The target was the thiol:disulfide interchange protein DsbD N-terminal domain-containing protein from Gammaproteobacteria.

Target sequence: MLRLSKFSILCILLTWNLASSAPELIAEFKGTGNQTTVEFSVTAPWILDWRINSDYNKMVSFDLDLVDGTTGVLQGNVLRAKALGNGVRMFTTSGKYRFRINASFIRWHLKVQELTNEEAELYKPRRPR

Starting minibinder: MELIKEKETKNGYFWLERNPETGEYTVYFEPNDGEEFYKFTFDGPEKSVLEYFDFLVEEYGNQ

In silico complex, binder last:
Amino acid sequence: MLRLSKFSILCILLTWNLASSAPELIAEFKGTGNQTTVEFSVTAPWILDWRINSDYNKMVSFDLDLVDGTTGVLQGNVLRAKALGNGVRMFTTSGKYRFRINASFIRWHLKVQELTNEEAELYKPRRPR
Amino acid sequence: MELIKEKETKNGYFWLERNPETGEYTVYFEPNDGEEFYKFTFDGPEKSVLEYFDFLVEEYGNQ
């Protein structure tokens, strides 16, 4: 009698479904102080995952711009921080870019990750209403 | 999550939440275009986070 239960197959499928993929890492930059990164290419949607730290927790300044990778033309200000912390910003523009960093006594860490449309929907915050 | 503050601005919507399990505060900004978002996480104290919330509102919200 065939007793290969649907439960056994379901359990195997459930364990496979728990193995989720991470967003695709495109570029990662670490440094201190002022820098313009090498160029990176992204297809929307993508995120910048940023973190800033310092031995000096007062009078910190961190300014991050996105510039065109070829021309250096400013595309926009990404972040202007006066406190230590971390965050995420999602972008909807594809292209070749560089980050331009102006920082005083700041250790910074930037990760650029591409998202699928499904992943992007999961990252969007829901308003409290 | 505990909602601390929220503000409708010229350029989008801000809200501030506190995670009672970690004590971390997070400021979110959702620009009016609806496709992008910003997330800023801080350890506190709450008074300092509220002051920074007002700063972000001016820098990103009302510009």

Every structure and outcome here was computed, so "stronger" and "weaker" refer to predictions rather than measured affinities.

## Mutant 1: F42Q

Let's begin on the binder's fourth strand, where F42 rested against the target's A83. F42Q exchanged its aromatic ring for a polar amide.

This mutation was predicted to boost binding greatly, and the mutant became the template, the design on which further mutations were made. Q42 still touched A83, while along the same strand Y38 gained packing against the target's W50 and L79, and K39 against V88. Removing the ring may have let the whole strand settle more snugly.

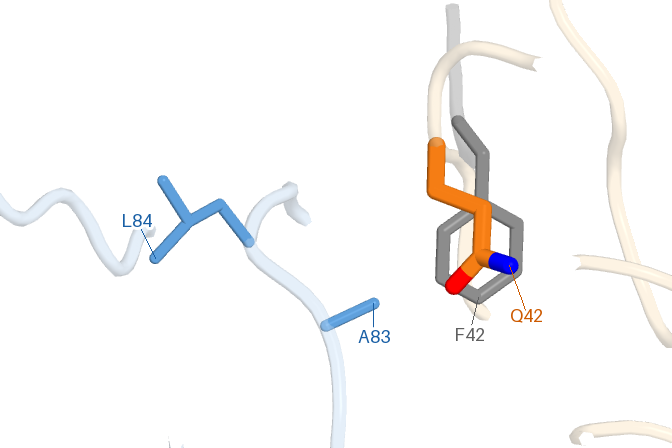
F42Q beside the target's A83 and L84, with the old side chain in gray, the new one in orange and target residues in blue. Throughout, dashed lines are the polar contacts of just the one model drawn; the discussion ignores those that don't recur across predictions.

## Mutant 2: Y38W

On that same strand, Y38 now lay against the target's W50, L79 and R89. Y38W gave it a larger ring system.

The mutant was expected to be a stronger binder and took over as the template. Yet W38 kept only the R89 contact, and the binder's F37 and F40 lost touch with V88 and A81, respectively. A broad indole can suit an arginine neighbour, but the contacts alone did not explain the gain.

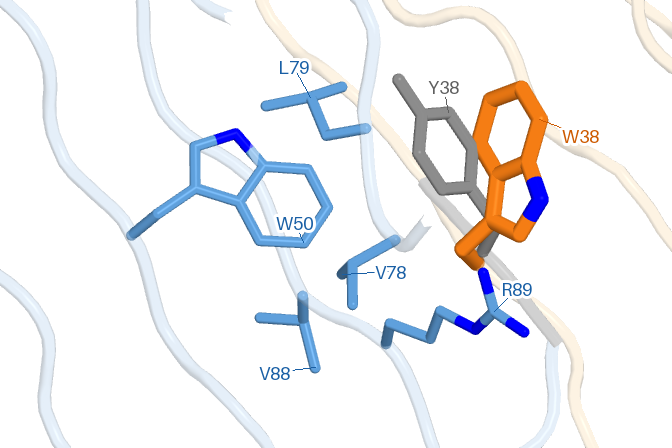
Y38W among the target's W50, V78, L79, V88 and R89.

## Mutant 3: T41H

The binder's T41, also on strand four, shared a backbone hydrogen bond with the target's N86. T41H replaced its small, branched side chain with an imidazole.

Binding was predicted to diminish sharply, so threonine stayed. H41 preserved the backbone bond and added packing against N86, while the binder's E36 lost its packing with M90. Perhaps making room for a ring disturbed the way this strand met the target.

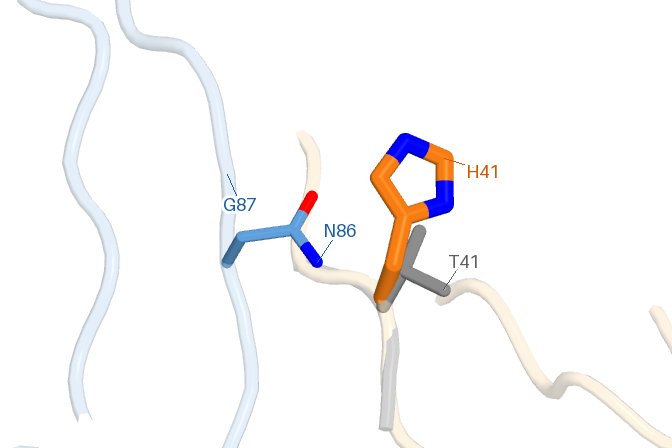
T41H with the target's N86 and G87.

## Mutant 4: Y13F

Now over to the binder's second strand, where Y13 leaned on the target's R127. Y13F removed just the hydroxyl.

Predicted binding hardly moved, and the template was kept. F13 still met R127 and also reached P128, which suggested that the ring was enough for this contact.

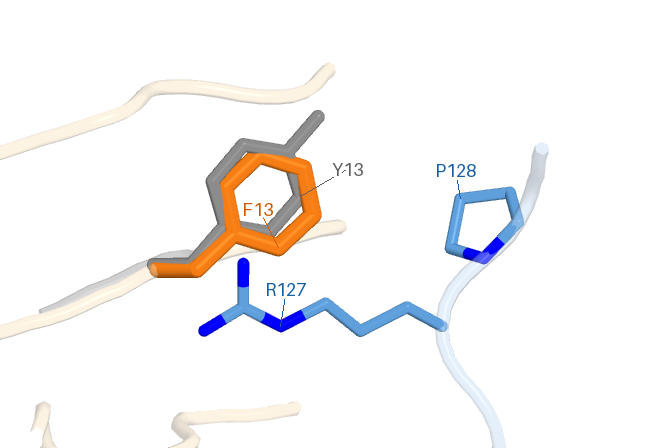
Y13F next to the target's R127 and P128.

## Mutant 5: E6D

On the binder's first strand, E6 only grazed the target's P128. E6D shortened the side chain while preserving its charge.

The mutant was expected to bind about as well as the template and was not carried forward. D6 had no lasting contact with the target, although the binder's F40 regained A81. There was probably little to lose in so faint a touch.

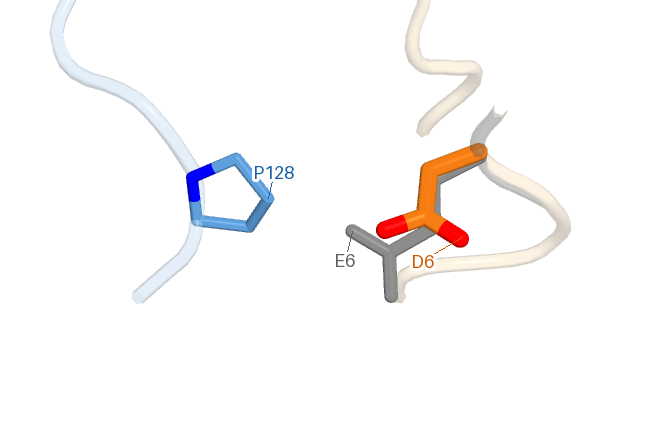
E6D near the target's P128.

## Mutant 6: W15Y

W15, on the binder's second strand, spread across a target loop, touching P125, R126, R127 and P128. W15Y put a smaller aromatic there.

The result was expected to be a weaker binder, and tryptophan remained. Y15 hydrogen-bonded to the backbone of R126 but packed against only R127 and P128, while the binder's E30 picked up P125. Prolines sit well against broad aromatic faces, and the new contacts apparently could not replace that coverage.

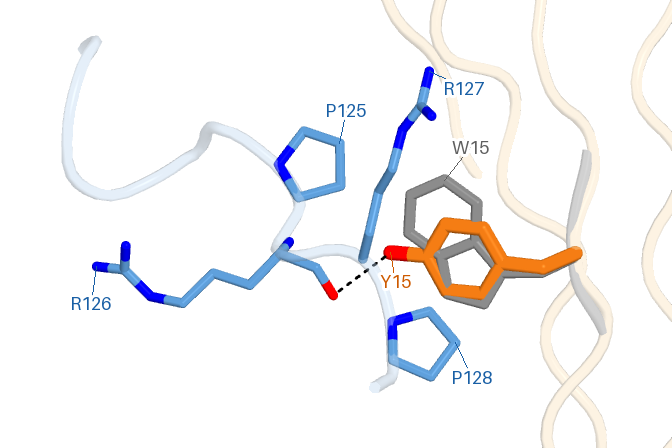
W15Y alongside the target's P125, R126, R127 and P128.

## Mutant 7: E36Y and Y52W

Here two mutations came together, E36Y in a binder loop and Y52W in its helix. E36 had formed a salt bridge with the target's R89, packed against M90, F91 and T92, and hydrogen-bonded to both the side chain and backbone of T92. Y52 had touched the target's A81 and K82 and hydrogen-bonded to the backbone of R80.

The pair was predicted to diminish binding severely, and neither was kept. Y36 merely brushed R89 through T92. W52 lay against R80 and A81 without the hydrogen bond, and the binder's F55 lost K82. With both sites disrupted, this mutant alone could not apportion the blame.

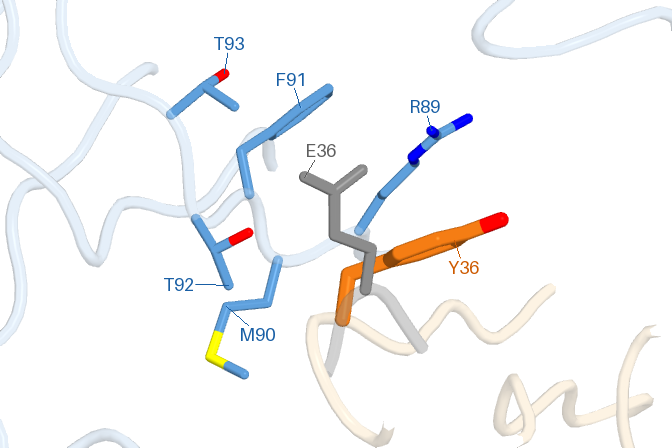
E36Y with the target's R89, M90, F91, T92 and T93.

## Mutant 8: E35R

Next door in the binder's loop, E35 rested on the target's T92. E35R reversed its charge.

The reversal left predicted binding essentially unchanged, and the template stood. R35 kept the packing and added a hydrogen bond to T92. Since that partner is uncharged, a long polar side chain of either sign could plausibly serve.

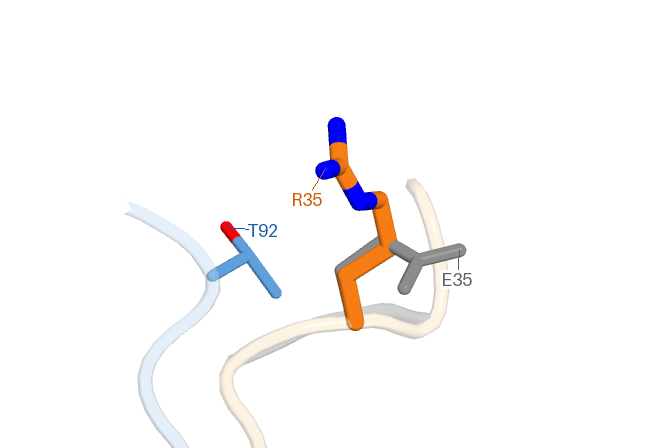
E35R beside the target's T92.

## Mutant 9: T41V

Back to the binder's T41 and its backbone bond with the target's N86. T41V swapped the hydroxyl for a methyl, keeping the branched shape.

This mutant was expected to be neither a stronger nor a weaker binder, so T41 stayed. The backbone bond survived, and neighbouring F40 gained contacts with the target's L79, A81 and L84. The threonine hydroxyl therefore seemed dispensable.

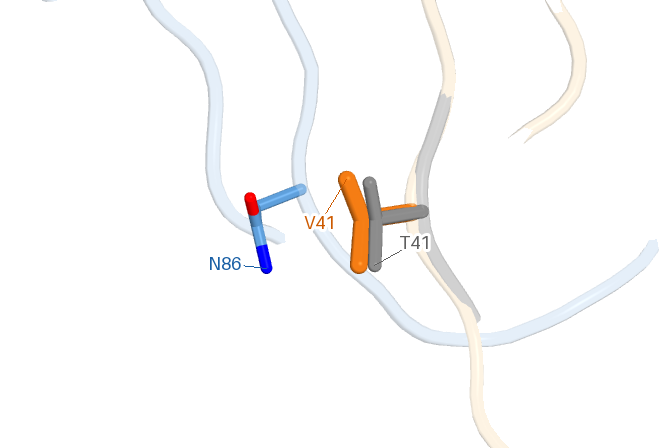
T41V next to the target's N86.

## Mutant 10: E36Y

What about E36Y by itself? Recall that this loop glutamate paired with the target's R89, hydrogen-bonded to T92 and lay along M90 through T92.

The single mutant was expected to be a far weaker binder and was set aside. Y36 only skimmed R89, M90 and T92, and the binder's Y52 lost K82. Tyrosine carries no negative charge and is much bulkier, so it probably could not reproduce the carboxylate's polar network. This mutation was thus enough to cause a large predicted loss without Y52W.

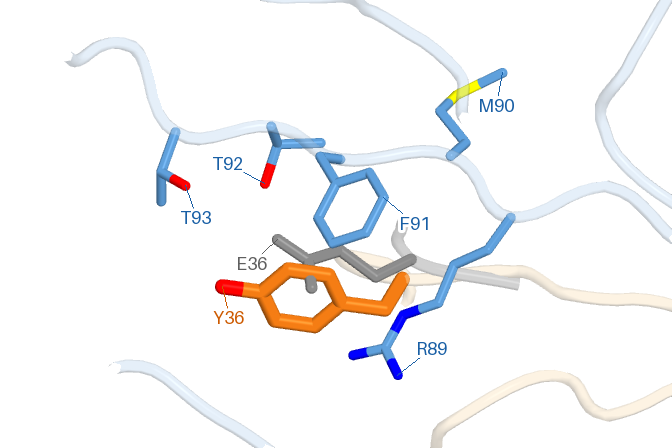
E36Y along the target segment from R89 to T93.

## Mutant 11: S48D and Y52F

Both S48D and Y52F fell in the binder's helix. S48 had no persistent target partner, whereas Y52 touched the target's A81 and K82 and hydrogen-bonded to the backbone of R80.

Together they were predicted to boost binding, and both joined F42Q and Y38W in the template. D48 formed a salt bridge with the target's K58. F52 gave up the hydrogen bond but extended its packing to A83, and the binder's F40 gained L79, A81 and L84 while losing N86. The new charge pair, a better seated ring, or both could have helped, since neither mutation was tried alone.

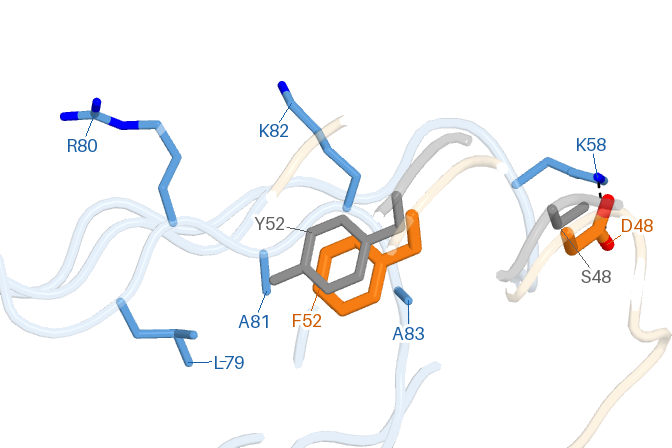
S48D and Y52F with the target's K58 and L79 through A83.

## Mutant 12: E6Q

In this new template, E6 on the first strand made a salt bridge with the target's R129. E6Q removed the charge while keeping the length.

No real change in binding was predicted, and glutamate was retained. Q6 lost the bridge and made only glancing contact with P128. A charge pair at the very end of the target chain may have been too mobile or exposed to contribute much.

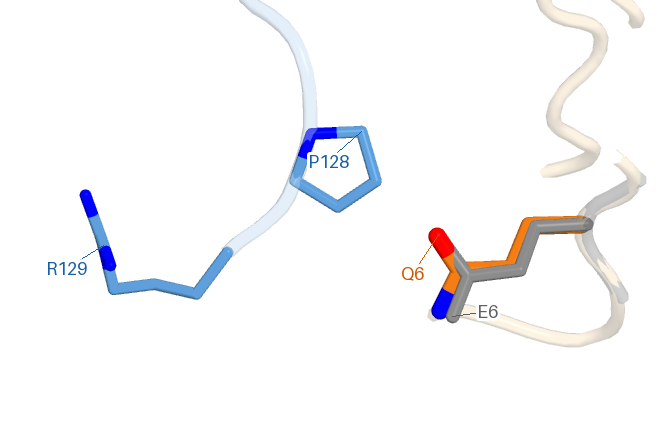
E6Q near the target's P128 and R129.

## Mutant 13: T41E

T41E brought a longer, acidic side chain to strand four, where the binder's threonine was bonded backbone to backbone with the target's N86.

Predicted binding held level, and the template did not change. E41 maintained that bond and added another hydrogen bond to N86. With valine and glutamate both tolerated, this position seemed to work mainly through its backbone, and histidine's difficulty may have been its rigid ring.

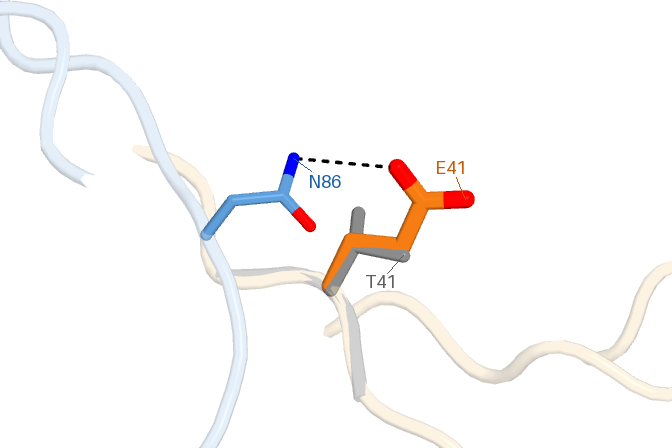
T41E beside the target's N86.

## Mutant 14: Y28N and E36I

Y28N shrank a residue on the binder's third strand that rested on the target's P125. Alongside it, E36I put a hydrophobic side chain in place of the loop glutamate that engaged R89 through T92.

This combination was predicted to diminish binding steeply and was dropped. N28 scarcely reached P125, and I36 had only faint contact with R89, M90 and T92. Losing the salt bridge and hydrogen bonds was a likely cause, as with E36Y, although Y28N could have contributed.

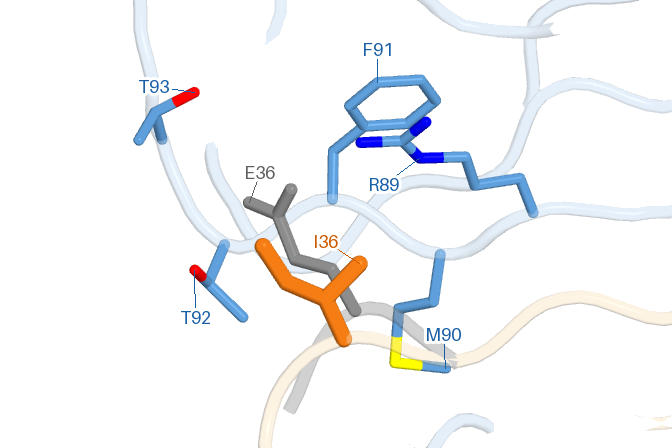
E36I with the target's R89, M90, F91, T92 and T93.

## Mutant 15: F52W

Let's return to the binder's helix, where F52 sat against the target's A81, K82 and A83. F52W enlarged the ring.

A much weaker binder was expected from this change, so phenylalanine stayed. W52 held on to A81 and K82 but lost A83, while the binder's F40 lost I52 and its F55 lost K82. The indole was probably too large for the space and displaced its neighbours.

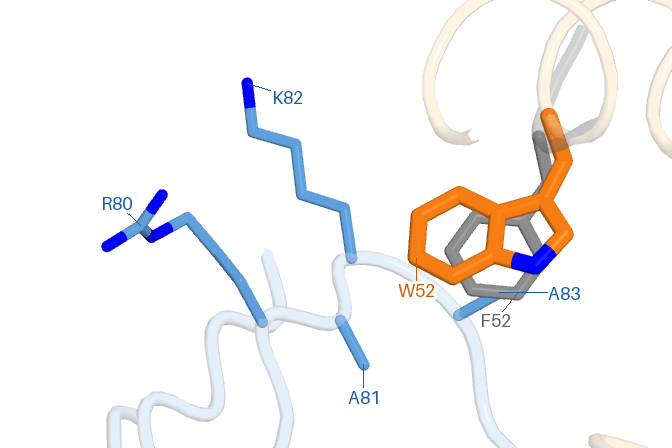
F52W against the target's R80, A81, K82 and A83.

## Mutant 16: F37A

The binder's loop residue F37 touched the target's M90, Y123, K124 and P125, and shared a backbone hydrogen bond with M90. F37A cut its side chain down to a methyl.

The mutant was expected to bind much like the template, which was retained. A37 kept the backbone bond but packed only against P125, a contact that the binder's Y28 now lost. For all the surface the ring had covered, the backbone seemed to matter more here.

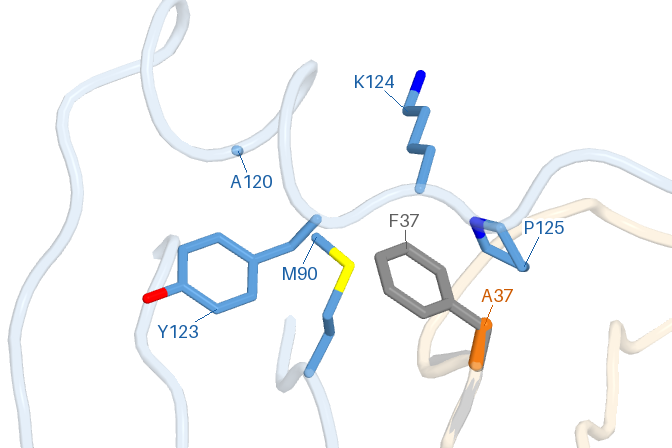
F37A among the target's M90, A120, Y123, K124 and P125.

## Mutant 17: F37A and F40Y

F37A, removing the ring that met M90 and Y123 through P125, was then combined with F40Y. On the binder's fourth strand, F40 had nestled among the target's W50, I52, L79, A81, L84 and G85.

The predicted effect on binding was negligible, and neither mutation was adopted. A37 behaved as before. Y40 lost I52, kept the other contacts and hydrogen-bonded to the backbone of A83. This largely hydrophobic patch apparently accepted a hydroxyl that could find a partner.

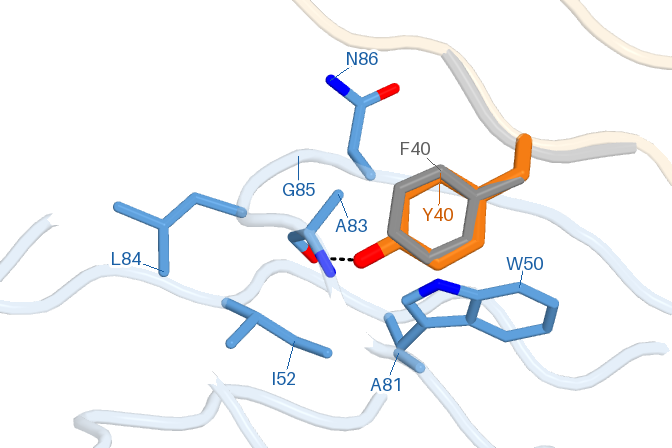
F40Y surrounded by the target's W50, I52, A81 and A83 through N86.

## Mutant 18: E6Q and G34A

E6Q, at the first-strand glutamate that paired with the target's R129, came this time with G34A. The binder's G34 lay in a loop, just brushing the target's K124.

Binding was predicted to stay about the same, and the template was left alone. Q6 again gave up the salt bridge and grazed P128, while A34 still hardly met K124. Both positions seemed peripheral.

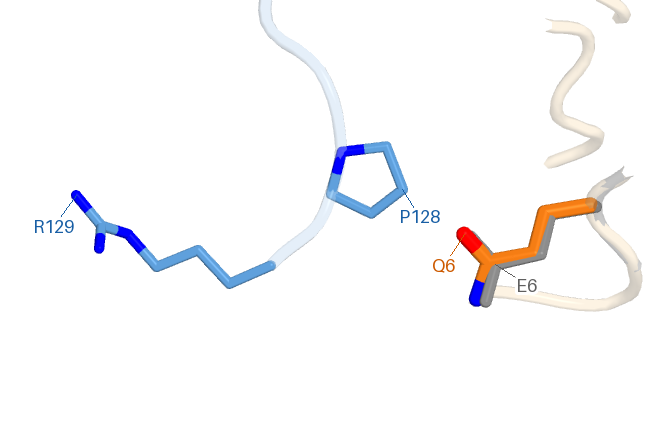
E6Q with the target's P128 and R129.

## Mutant 19: E6Q and F55W

Here E6Q, again neutralizing the partner of the target's R129, was paired with F55W. In the binder's helix, F55 had lain against the target's R80 and K82.

These mutations were predicted to diminish binding greatly and were not kept. Q6 only skimmed P128, W55 retained just R80, and the binder's F52 lost K82 and A83. Because E6Q alone had been neutral, F55W was the likely cause, perhaps because its larger ring pushed the helix out of position.

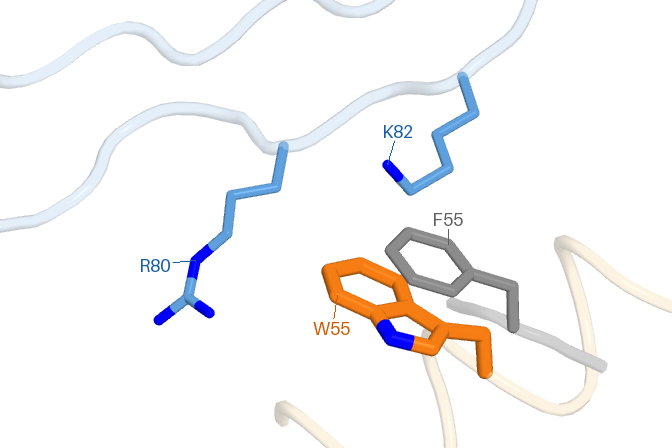
F55W beside the target's R80 and K82.

## What this target wants from a binder

The best design overall was mutant 11, carrying Y38W, F42Q, S48D and Y52F. It was expected to be a far stronger binder than the starting design, and its interface was predicted with confidence.

Final sequence: MELIKEKETKNGYFWLERNPETGEYTVYFEPNDGEEFWKFTQDGPEKDVLEFFDFLVEEYGNQ

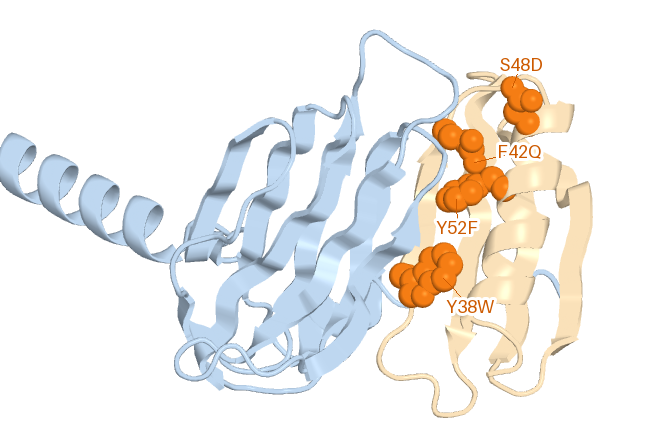
The whole final complex, with the target in pale blue, the binder in pale orange and the side chains that differ from the start as orange spheres.

So what should you take away? The predictions favored a binder whose backbone, at positions 37, 39 and 41, hydrogen-bonded to the target's M90, V88 and N86. Around that pairing, they favored glutamate at binder position 36 to engage R89 and T92, tryptophan at 38 against R89, and glutamine over phenylalanine at 42. Either phenylalanine or tyrosine at 40 suited the hydrophobic patch around the target's W50 and L79.

Beyond that strand, they preferred tryptophan at binder position 15 to cover the target's P125 through P128, and phenylalanines at 52 and 55 along R80 through A83. Aspartate at 48, facing the target's K58, was favored together with F52, though its own share remained unknown.

The changes to avoid, by these predictions, were replacing the binder's E36 with an aromatic or hydrophobic residue, shrinking W15, placing histidine at 41, and putting tryptophan at 52 or, probably, 55. Binder positions 6, 13, 34, 35 and 37 tolerated the substitutions tried, so a side chain could touch the target and still matter little to predicted binding.